# Substitutions in a helical minibinder against a bacterial nucleotidyltransferase

The target is a bacterial nucleotidyltransferase, and the binder is a 69-residue miniprotein. All structures and effects on binding here come from a model, with nothing measured at the bench.

Target sequence: MAQNPDVRWRQRFENFQQALAQLLGAAELARTRPLSKLEQQGLIQAFEFTHELAWNTLKDFLARRGNTARIYGARDATREAFAADLIEDGQIWMKMLESRNATTHTYDEATADRMTQDILTRYVTEFEKLRDTLNKIGAEEGE

Starting design: MKKMSPEEKEVLKFALILFFFWSKSLVDLIEDFEEDDGGDDEEEFEEEAKYYLSQLIKKFEIIVELLSQ

Modelled complex:
């Protein structure tokens, strides 16, 4: 089910940007008032969705540029993207991976609250930086 | 049988969209692993597969709950 690498990364990037817009909307709500538990769950789900699209965008972009590294998951993608200067803070991106892995089982309220705070204060900024980086590169290469 | 509220319909639609999304993520993972002739990345494959399965289980539970109320 592989597509042309140039089409695949651009479609993933468009989907990532749409997901990020939704996440930023939820983050803005959280800054105006405390979220209900249902709204908090929605924020975390939006983060998980956005993060998945982000690292797959990075994987597809790296493949399009001829990177032959084997990228099976978010950890590989993070390492390769940092090495290629596509992301600035590899430690925060690794923290994202730890946060999403914490959701593989039912988790308590304290874990959800910590994840919410990290999303609002750290993770959305990193996604915005990635969006800006890839938009800049896309404009330079699409001329 | 109880009719779904508009809010419950939206939750169901989103849960179905995410179920498809995580299903495709798992299929893509399996296909990528099959194309690799015995790489040493079984730990990363397992990490990703467990995560995708957990997502599928969560979305499936939401879907079943809403459709069976």
């Amino acid at each position: 089910m592989a597509q042309n690498p140039d089409v695949r990364w651009r479609q993933r990037f468009e989907n990532f940007q749409q997901a990020l817009a939704q996440l930023l909307g939820a983050a803005e709500l959280a800054r105006t008032r405390p979220l209900s538990k249902l709204e908090q769950q929605g924020l975390i789900q939006a983060f998980e969705f956005t993060h998945e699209l982000a690292w797959n965008t990075l994987k597809d972009f790296l493949a399009r540029r001829g990177n032959t590294a084997r990228i099976y998951g978010a950890r590989d993608a993070t390492r390769e993207a940092f090495a290629a200067d596509l992301i600035e803070d590899g430690q925060i991106w690794m923290k994202m991976l730890e946060s999403r892995n914490a959701t593989t089982h039912t988790y308590d309220e304290a874990t959800a609250d910590r994840m919410t705070q990290d999303i609002l204060t750290r993770y959305v900024t990193e996604f915005e930086k990635l969006r800006d980086t890839l938009n800049k590169i896309g404009a330079e290469e699409g001329e | 049988m109880k009719k779904m509220s508009p809010e419950e319909k939206e939750v169901l639609k989103f849960a179905l969209i995410l179920f498809f999304f995580w299903s495709k993520s798992l299929v893509d993972l399996i296909e990528d692993f099959e194309e690799d002739d015995g790489g040493d990345d079984e730990e990363e494959f397992e990490e990703e597969a467990k995560y995708y399965l957990s997502q599928l289980i969560k979305k499936f539970e939401i879907i079943v709950e809403l459709l069976s109320q």

The binder lays two helices against a mostly helical surface. On helix 1, L18, F21 and W22 cover a patch made of target E48, F49, E52 and L53, while F33 and D36 meet the target loop carrying R70 and Y72. On helix 2, E44, E47 and E48 lie around target G73, R75 and R100, and the stretch from Y51 to K59 faces target Q45, E48, E52, T103 and T104.

Each variant is built on the best design so far and compared with it. Substitutions always refer to the binder, and target residues are labelled as such.

## The acidic residues around the target loop

Variant 1 combines E44→D, E48→A and Q55→M, and it is predicted to bind far more weakly. E44 hydrogen-bonds to the backbone of target G73, R75 and D76; the shorter aspartate gives up those bonds and pairs with target R79. Alanine at 48 loses the salt bridge to target R100, and methionine at 55 only rests against target E48, where glutamine made a hydrogen bond. Several polar anchors go at once, so the loss cannot be assigned to any one.

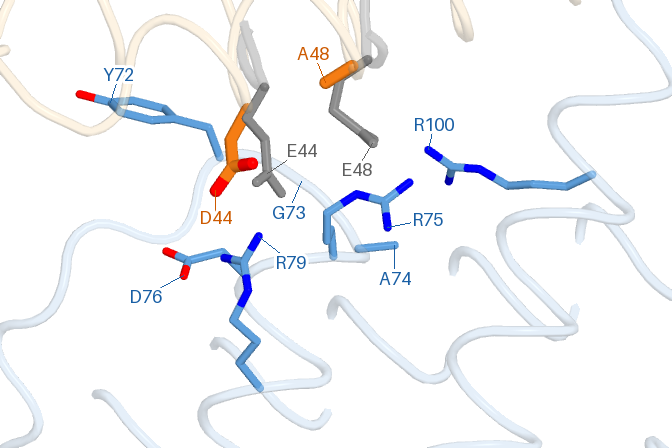
E44→D and E48→A near target G73, R75, R79 and R100, with old side chains in gray, new ones in orange and target residues in blue. Here and below, any dashes link polar atoms that lie close in one sampled model; the text counts only contacts that most of the models share.

With D36→A and K58→F, variant 2 leaves predicted binding unchanged. Alanine still touches target Y72 but loses the hydrogen bond to it and the salt bridge to target R70. Phenylalanine lets go of target T103 and only grazes target Q45. These polar contacts seem dispensable, perhaps because water competes well for them.

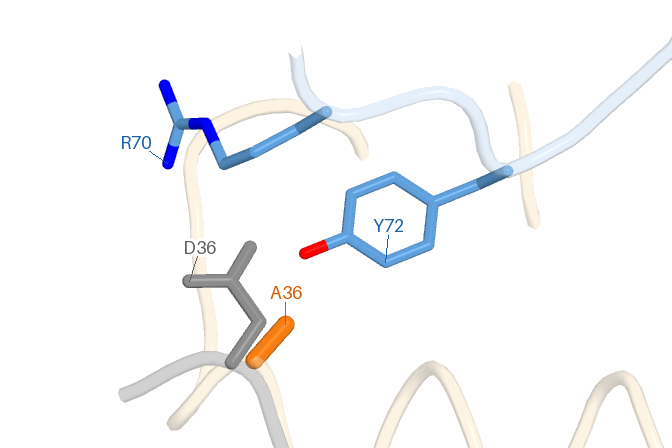
D36→A beside target R70 and Y72.

Variant 3 carries S25→A, E48→D and Q55→M, and predicted affinity falls. Position 25 hardly touches target E52 with either side chain. D48 keeps the salt bridge to target R100 and bonds to the backbone of target A74, while M55 again forfeits the hydrogen bond to target E48. Elsewhere, binder E47 loses its bond to target N101. Q55→M is common to both weakened variants, which makes it a suspect, although it is never tested alone.

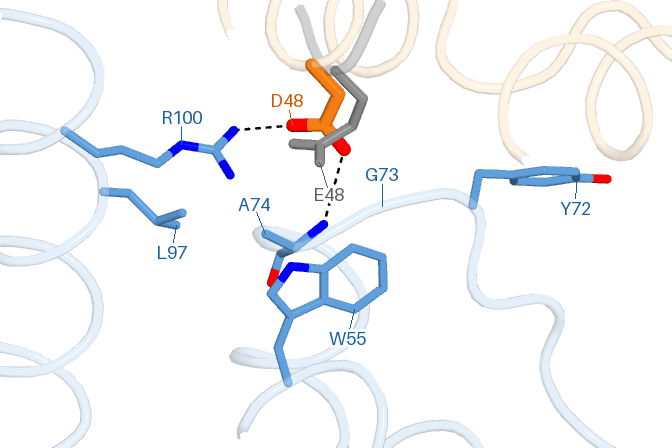
E48→D among target W55, G73, A74 and R100.

The set D28→E, D36→A and E44→A in variant 4 is predicted to be neutral. The longer E28 reaches target R12, forming a salt bridge where aspartate had no lasting partner. A36 loses steady contact with the target, and A44 keeps only its packing on target Y72. Either the new bridge offsets these losses, or the backbone bonds of E44 are worth little, possibly because they hold its negative charge close to target D76.

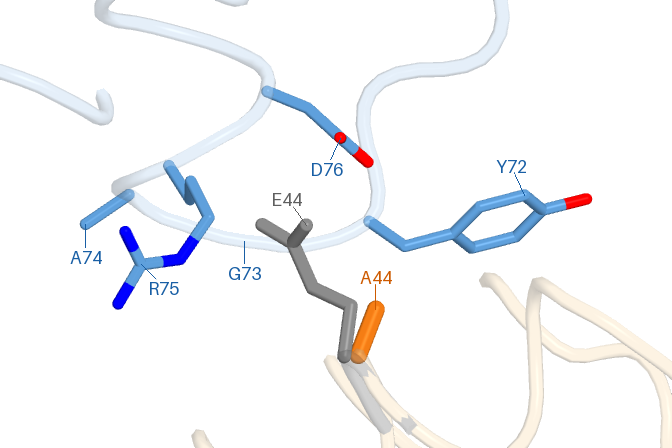
E44→A next to target Y72, G73, R75 and D76.

## The far end of helix 2 and the patch around target F49

Variant 5 makes S54→V and K59→R, and it scores level with the starting design. Valine sits against target T104 as serine did. Arginine stays against target Q45 without the hydrogen bond that lysine made. Both positions appear to have some latitude.

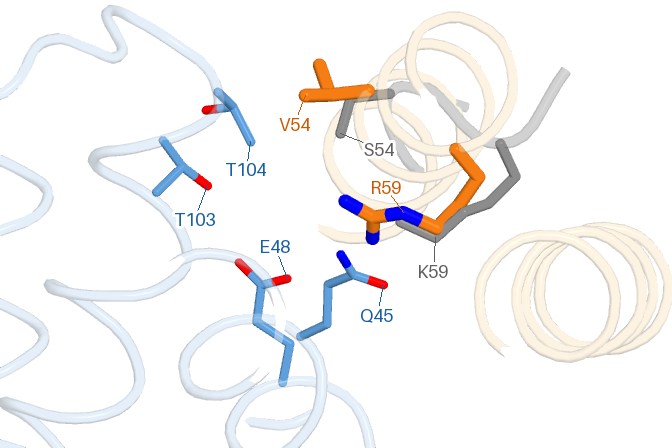
S54→V and K59→R with target Q45, E48, T103 and T104.

Predicted affinity also holds steady in variant 6, with F21→L and K58→E. Leucine keeps target F49 but no longer reaches target E52 or L53. E58 trades target T103 for Y107 and brings a like charge near target E48. Meanwhile binder K59 pairs with that glutamate and binder S25 bonds to target E52, which may compensate.

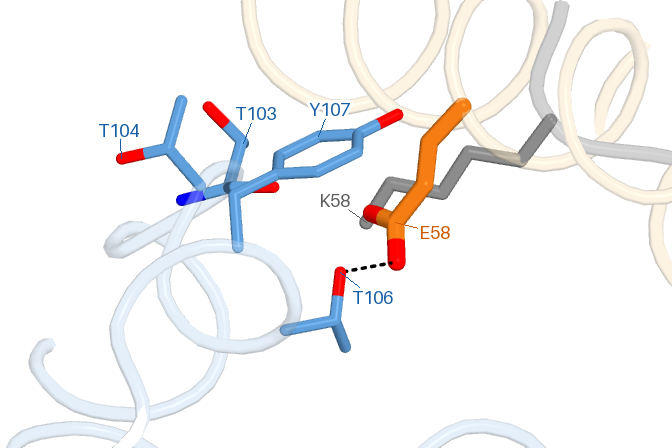
K58→E near target T103, T104 and Y107.

Variant 7, L18→I with Y52→T, is predicted to be deleterious. Isoleucine lies against target F49 just as leucine did, but threonine is too short to keep the tyrosine's hydrogen bond and packing with target E52. That is the visible loss, although a β-branched side chain at 18 may also suit the helix less well.

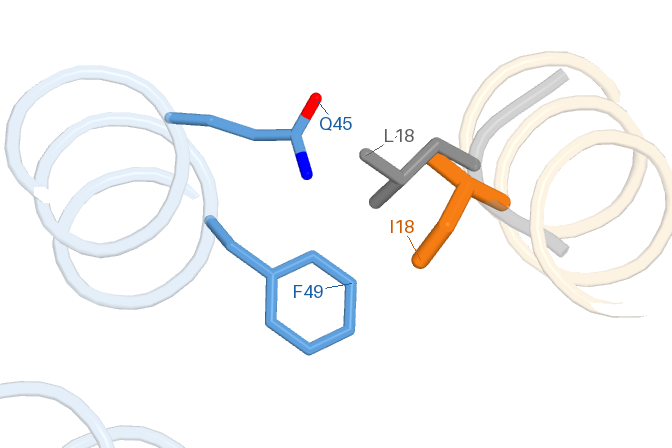
L18→I against target Q45 and F49.

## The connecting loop and contacts along both helices

In variant 8, D41→G and E48→D leave predicted binding where it was. Glycine in the binder's loop gives up most of the contact with target Y72 and removes a negative charge near target D76. D48 again holds target R100 and the backbone of target A74. Since aspartate is tolerated here, the decline in variant 3 more likely involves S25→A or Q55→M.

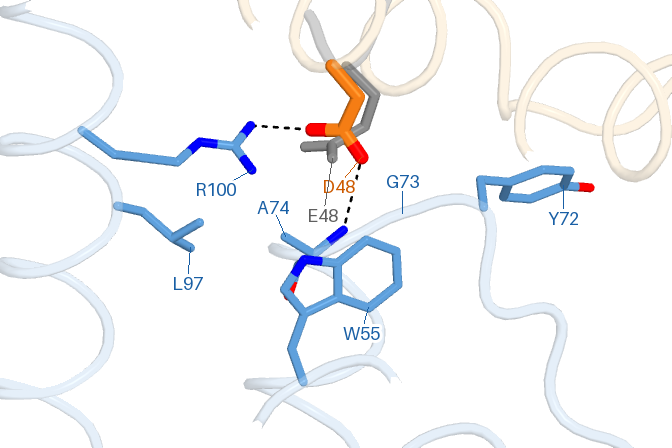
E48→D with target G73, A74 and R100.

Variant 9 introduces L18→Q and D41→Q, with no change in predicted affinity. Q18 stays on target F49 and adds a hydrogen bond to target Q45, so this position need not be strictly hydrophobic. Q41 keeps the packing on target Y72 without a charge to repel target D76. Binder Y51 slips off target T104, which may cancel any gain.

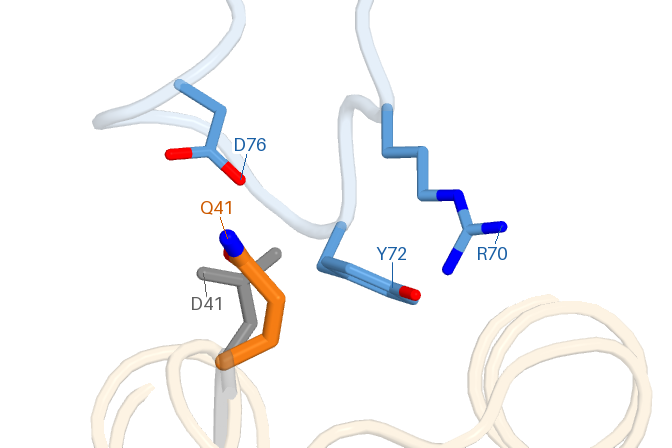
D41→Q beside target R70, Y72 and D76.

Variant 10 joins L18→I, E31→D and E47→A, and it scores far below the starting design. I18 still touches target F49, and position 31 has no lasting contact before or after. Alanine at 47 removes both a salt bridge to target R75 and a hydrogen bond to target N101, making it the likeliest cause. However, both variants containing I18 fare poorly, so isoleucine may share the cost.

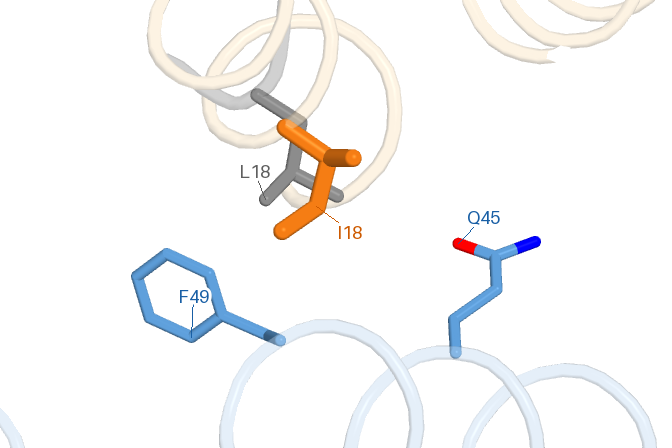
L18→I near target Q45 and F49.

Predicted binding is reduced in variant 11, which has E48→Y, S54→M and K58→H. Tyrosine lies against target G73 and R100 and bonds to the backbone of target A74, but it cannot supply a salt bridge. Binder E47 pairs with target R100 instead, and binder E44 is dislodged from target G73. M54 stays on target T104, while H58 leaves target T103. Together with the alanine and aspartate variants, this suggests that position 48 is best kept acidic.

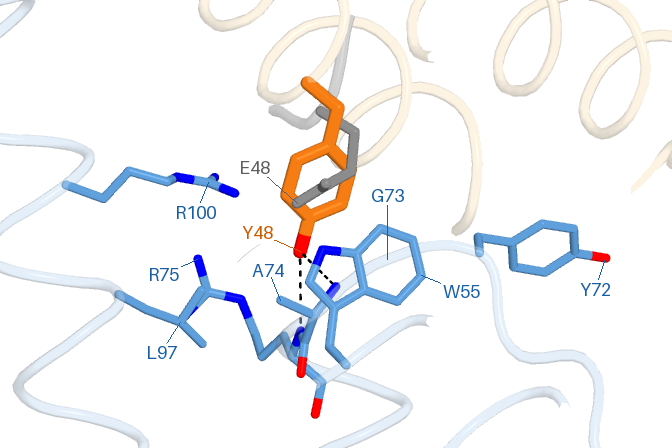
E48→Y among target W55, G73, A74 and R100.

Variant 12 brings E31→K, F33→Y and E44→M, a combination predicted to be neutral. Position 31 remains away from the target despite the reversed charge, and Y33 only brushes target Y72, where phenylalanine packed. Methionine rests on target R75 and D76 with neither the backbone bonds nor the repulsion of E44, a second sign that this glutamate is replaceable.

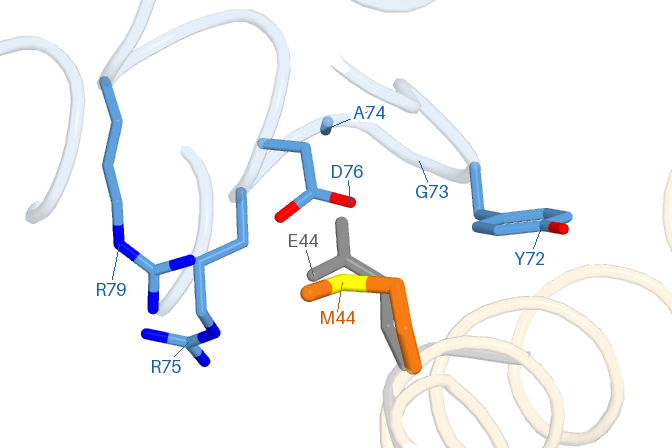
E44→M alongside target G73, R75 and D76.

## The aromatic residues and their neighbours

Variant 13, with D36→S and Y51→V, is predicted to bind more weakly. Serine keeps only the packing on target Y72, much like the alanine tolerated in variant 2. That points toward valine, yet it touches target R100 and T104 just as tyrosine did. The contacts alone do not explain the drop; a smaller covered area or valine's poor helix propensity could.

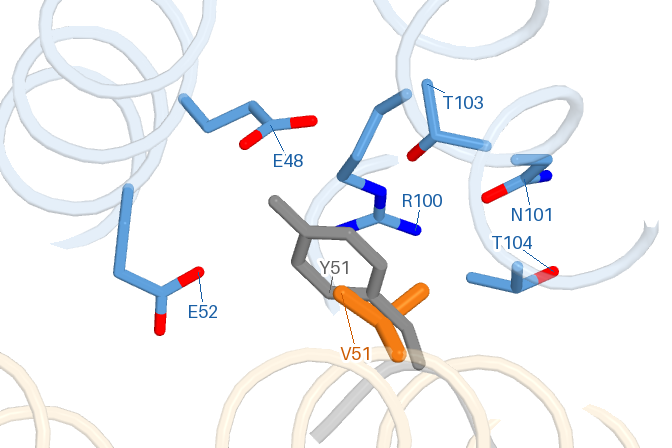
Y51→V near target R100, N101 and T104.

Variant 14 pairs W22→Y with Y52→H, and predicted affinity rises. Y22 keeps target E52 but releases target E48, and histidine preserves both the hydrogen bond and the packing with target E52. Farther away, binder E7 meets target L38, D28 pairs with target R8 and F45 reaches target Y72, while binder E44, E47 and K58 each lose a hydrogen bond. The two smaller rings may let the helices settle differently, but neither can be credited alone. Both are carried forward, and this becomes the best design so far.

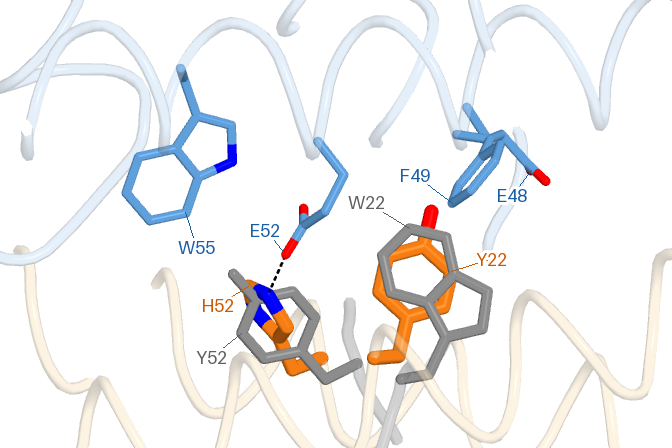
W22→Y and Y52→H around target E48, F49, E52 and W55.

On that background, variant 15 adds L18→H, D41→Q and Y51→L, and predicted binding is unchanged. Histidine covers target Q45 and F49 as leucine did. Q41 replaces the repulsion from target D76 with a hydrogen bond and also bonds to the backbone of target R70. On the other hand, L51 keeps target R100 but loses N101 and T104, and binder F14 comes away from target Q45, A46 and F49. Gains and losses may balance. Leucine's acceptance suggests that position 51 does not strictly need a ring.

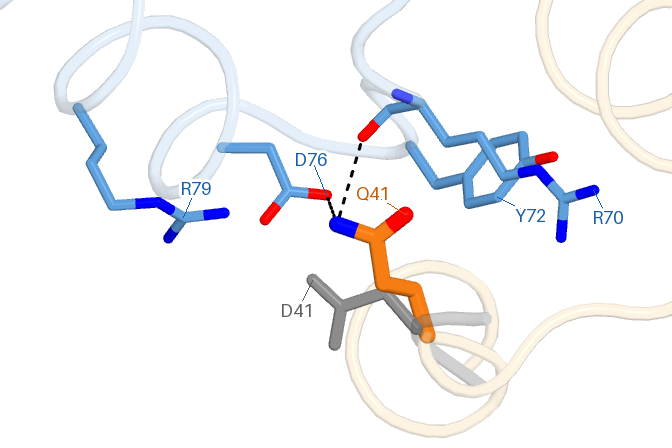
D41→Q with target R70, Y72 and D76.

Variant 16 makes Y22→F, D28→E and D36→K, and it scores above the best design so far. Without the hydroxyl, F22 packs against both target E48 and E52. E28 keeps the salt bridges to target R8 and R12, though it nears the like charge of target D60. K36 gives up the salt bridge to target R70 and the hydrogen bond to target Y72, but bonds to R70 through the backbone and still leans on Y72. Better packing at 22 is a plausible cause, as is trimming the binder's negative charge, but neither is isolated. All three substitutions are carried forward.

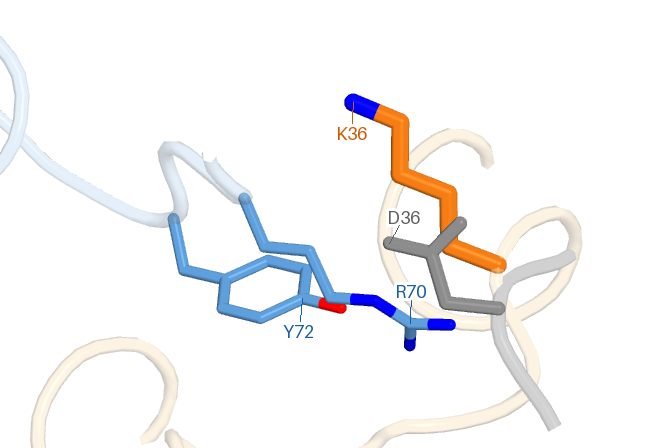
D36→K beside target R70 and Y72.

With E44→P and Y51→F added in variant 17, predicted affinity falls. Proline touches only target D76, losing the packing on target Y72 and G73 and the bonds to the target backbone. Phenylalanine keeps target R100 and T104, while binder Q55 comes off T104. Because alanine and methionine were tolerated at 44, proline may be distorting helix 2, although the missing hydroxyl at 51 could also matter.

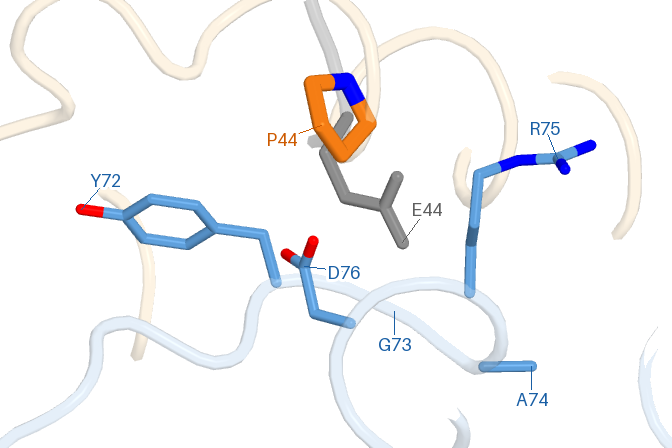
E44→P next to target Y72, G73, R75 and D76.

## What the target wants from a binder

The best design overall is variant 16, which differs from the start by W22→F, D28→E, D36→K and Y52→H. It is predicted to bind more tightly than the starting design, and its modelled interface is confident.

Final design: MKKMSPEEKEVLKFALILFFFFSKSLVELIEDFEEKDGGDDEEEFEEEAKYHLSQLIKKFEIIVELLSQ

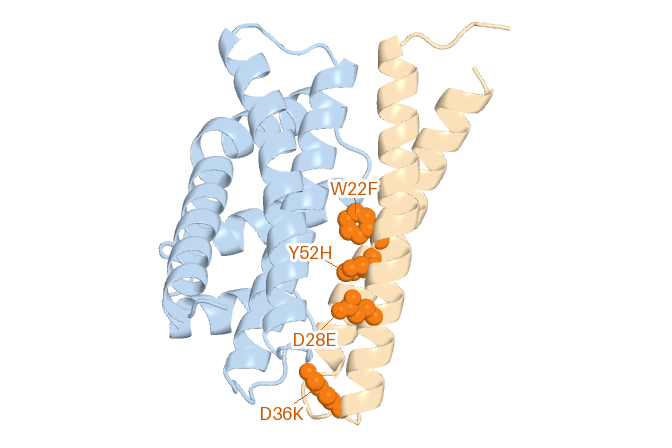
The final complex, with the target in pale blue, the binder in pale orange and the side chains that differ from the start as orange spheres.

The predictions favor a largely nonpolar face on helix 1, with F14, L18 and F21 gathered on target F49 and a single aromatic ring at 22 against target E48 and E52. Position 52 appears to need a side chain long enough to hydrogen-bond to target E52, with histidine in the best design. Glutamine is favored at 55, where it bonds to target E48, and a large side chain such as tyrosine at 51, over target R100 and T104.

Around this core, the predictions favor acids facing the target's basic residues: position 48 toward R100, 28 toward R8 and R12, and 32, which was never varied, toward K59. E47 also seems worth keeping, although its early contacts are not prominent in the final complex. Binder positions 36, 41, 44 and 58 accept varied chemistry, so their starting hydrogen bonds and charges appear optional.

The predictions disfavor variants that remove the acid at 47 or 48, put methionine at 55, place β-branched residues at 18, 51 or 52, or put proline at 44. Each of these came with other substitutions, so they are cautions drawn from combinations.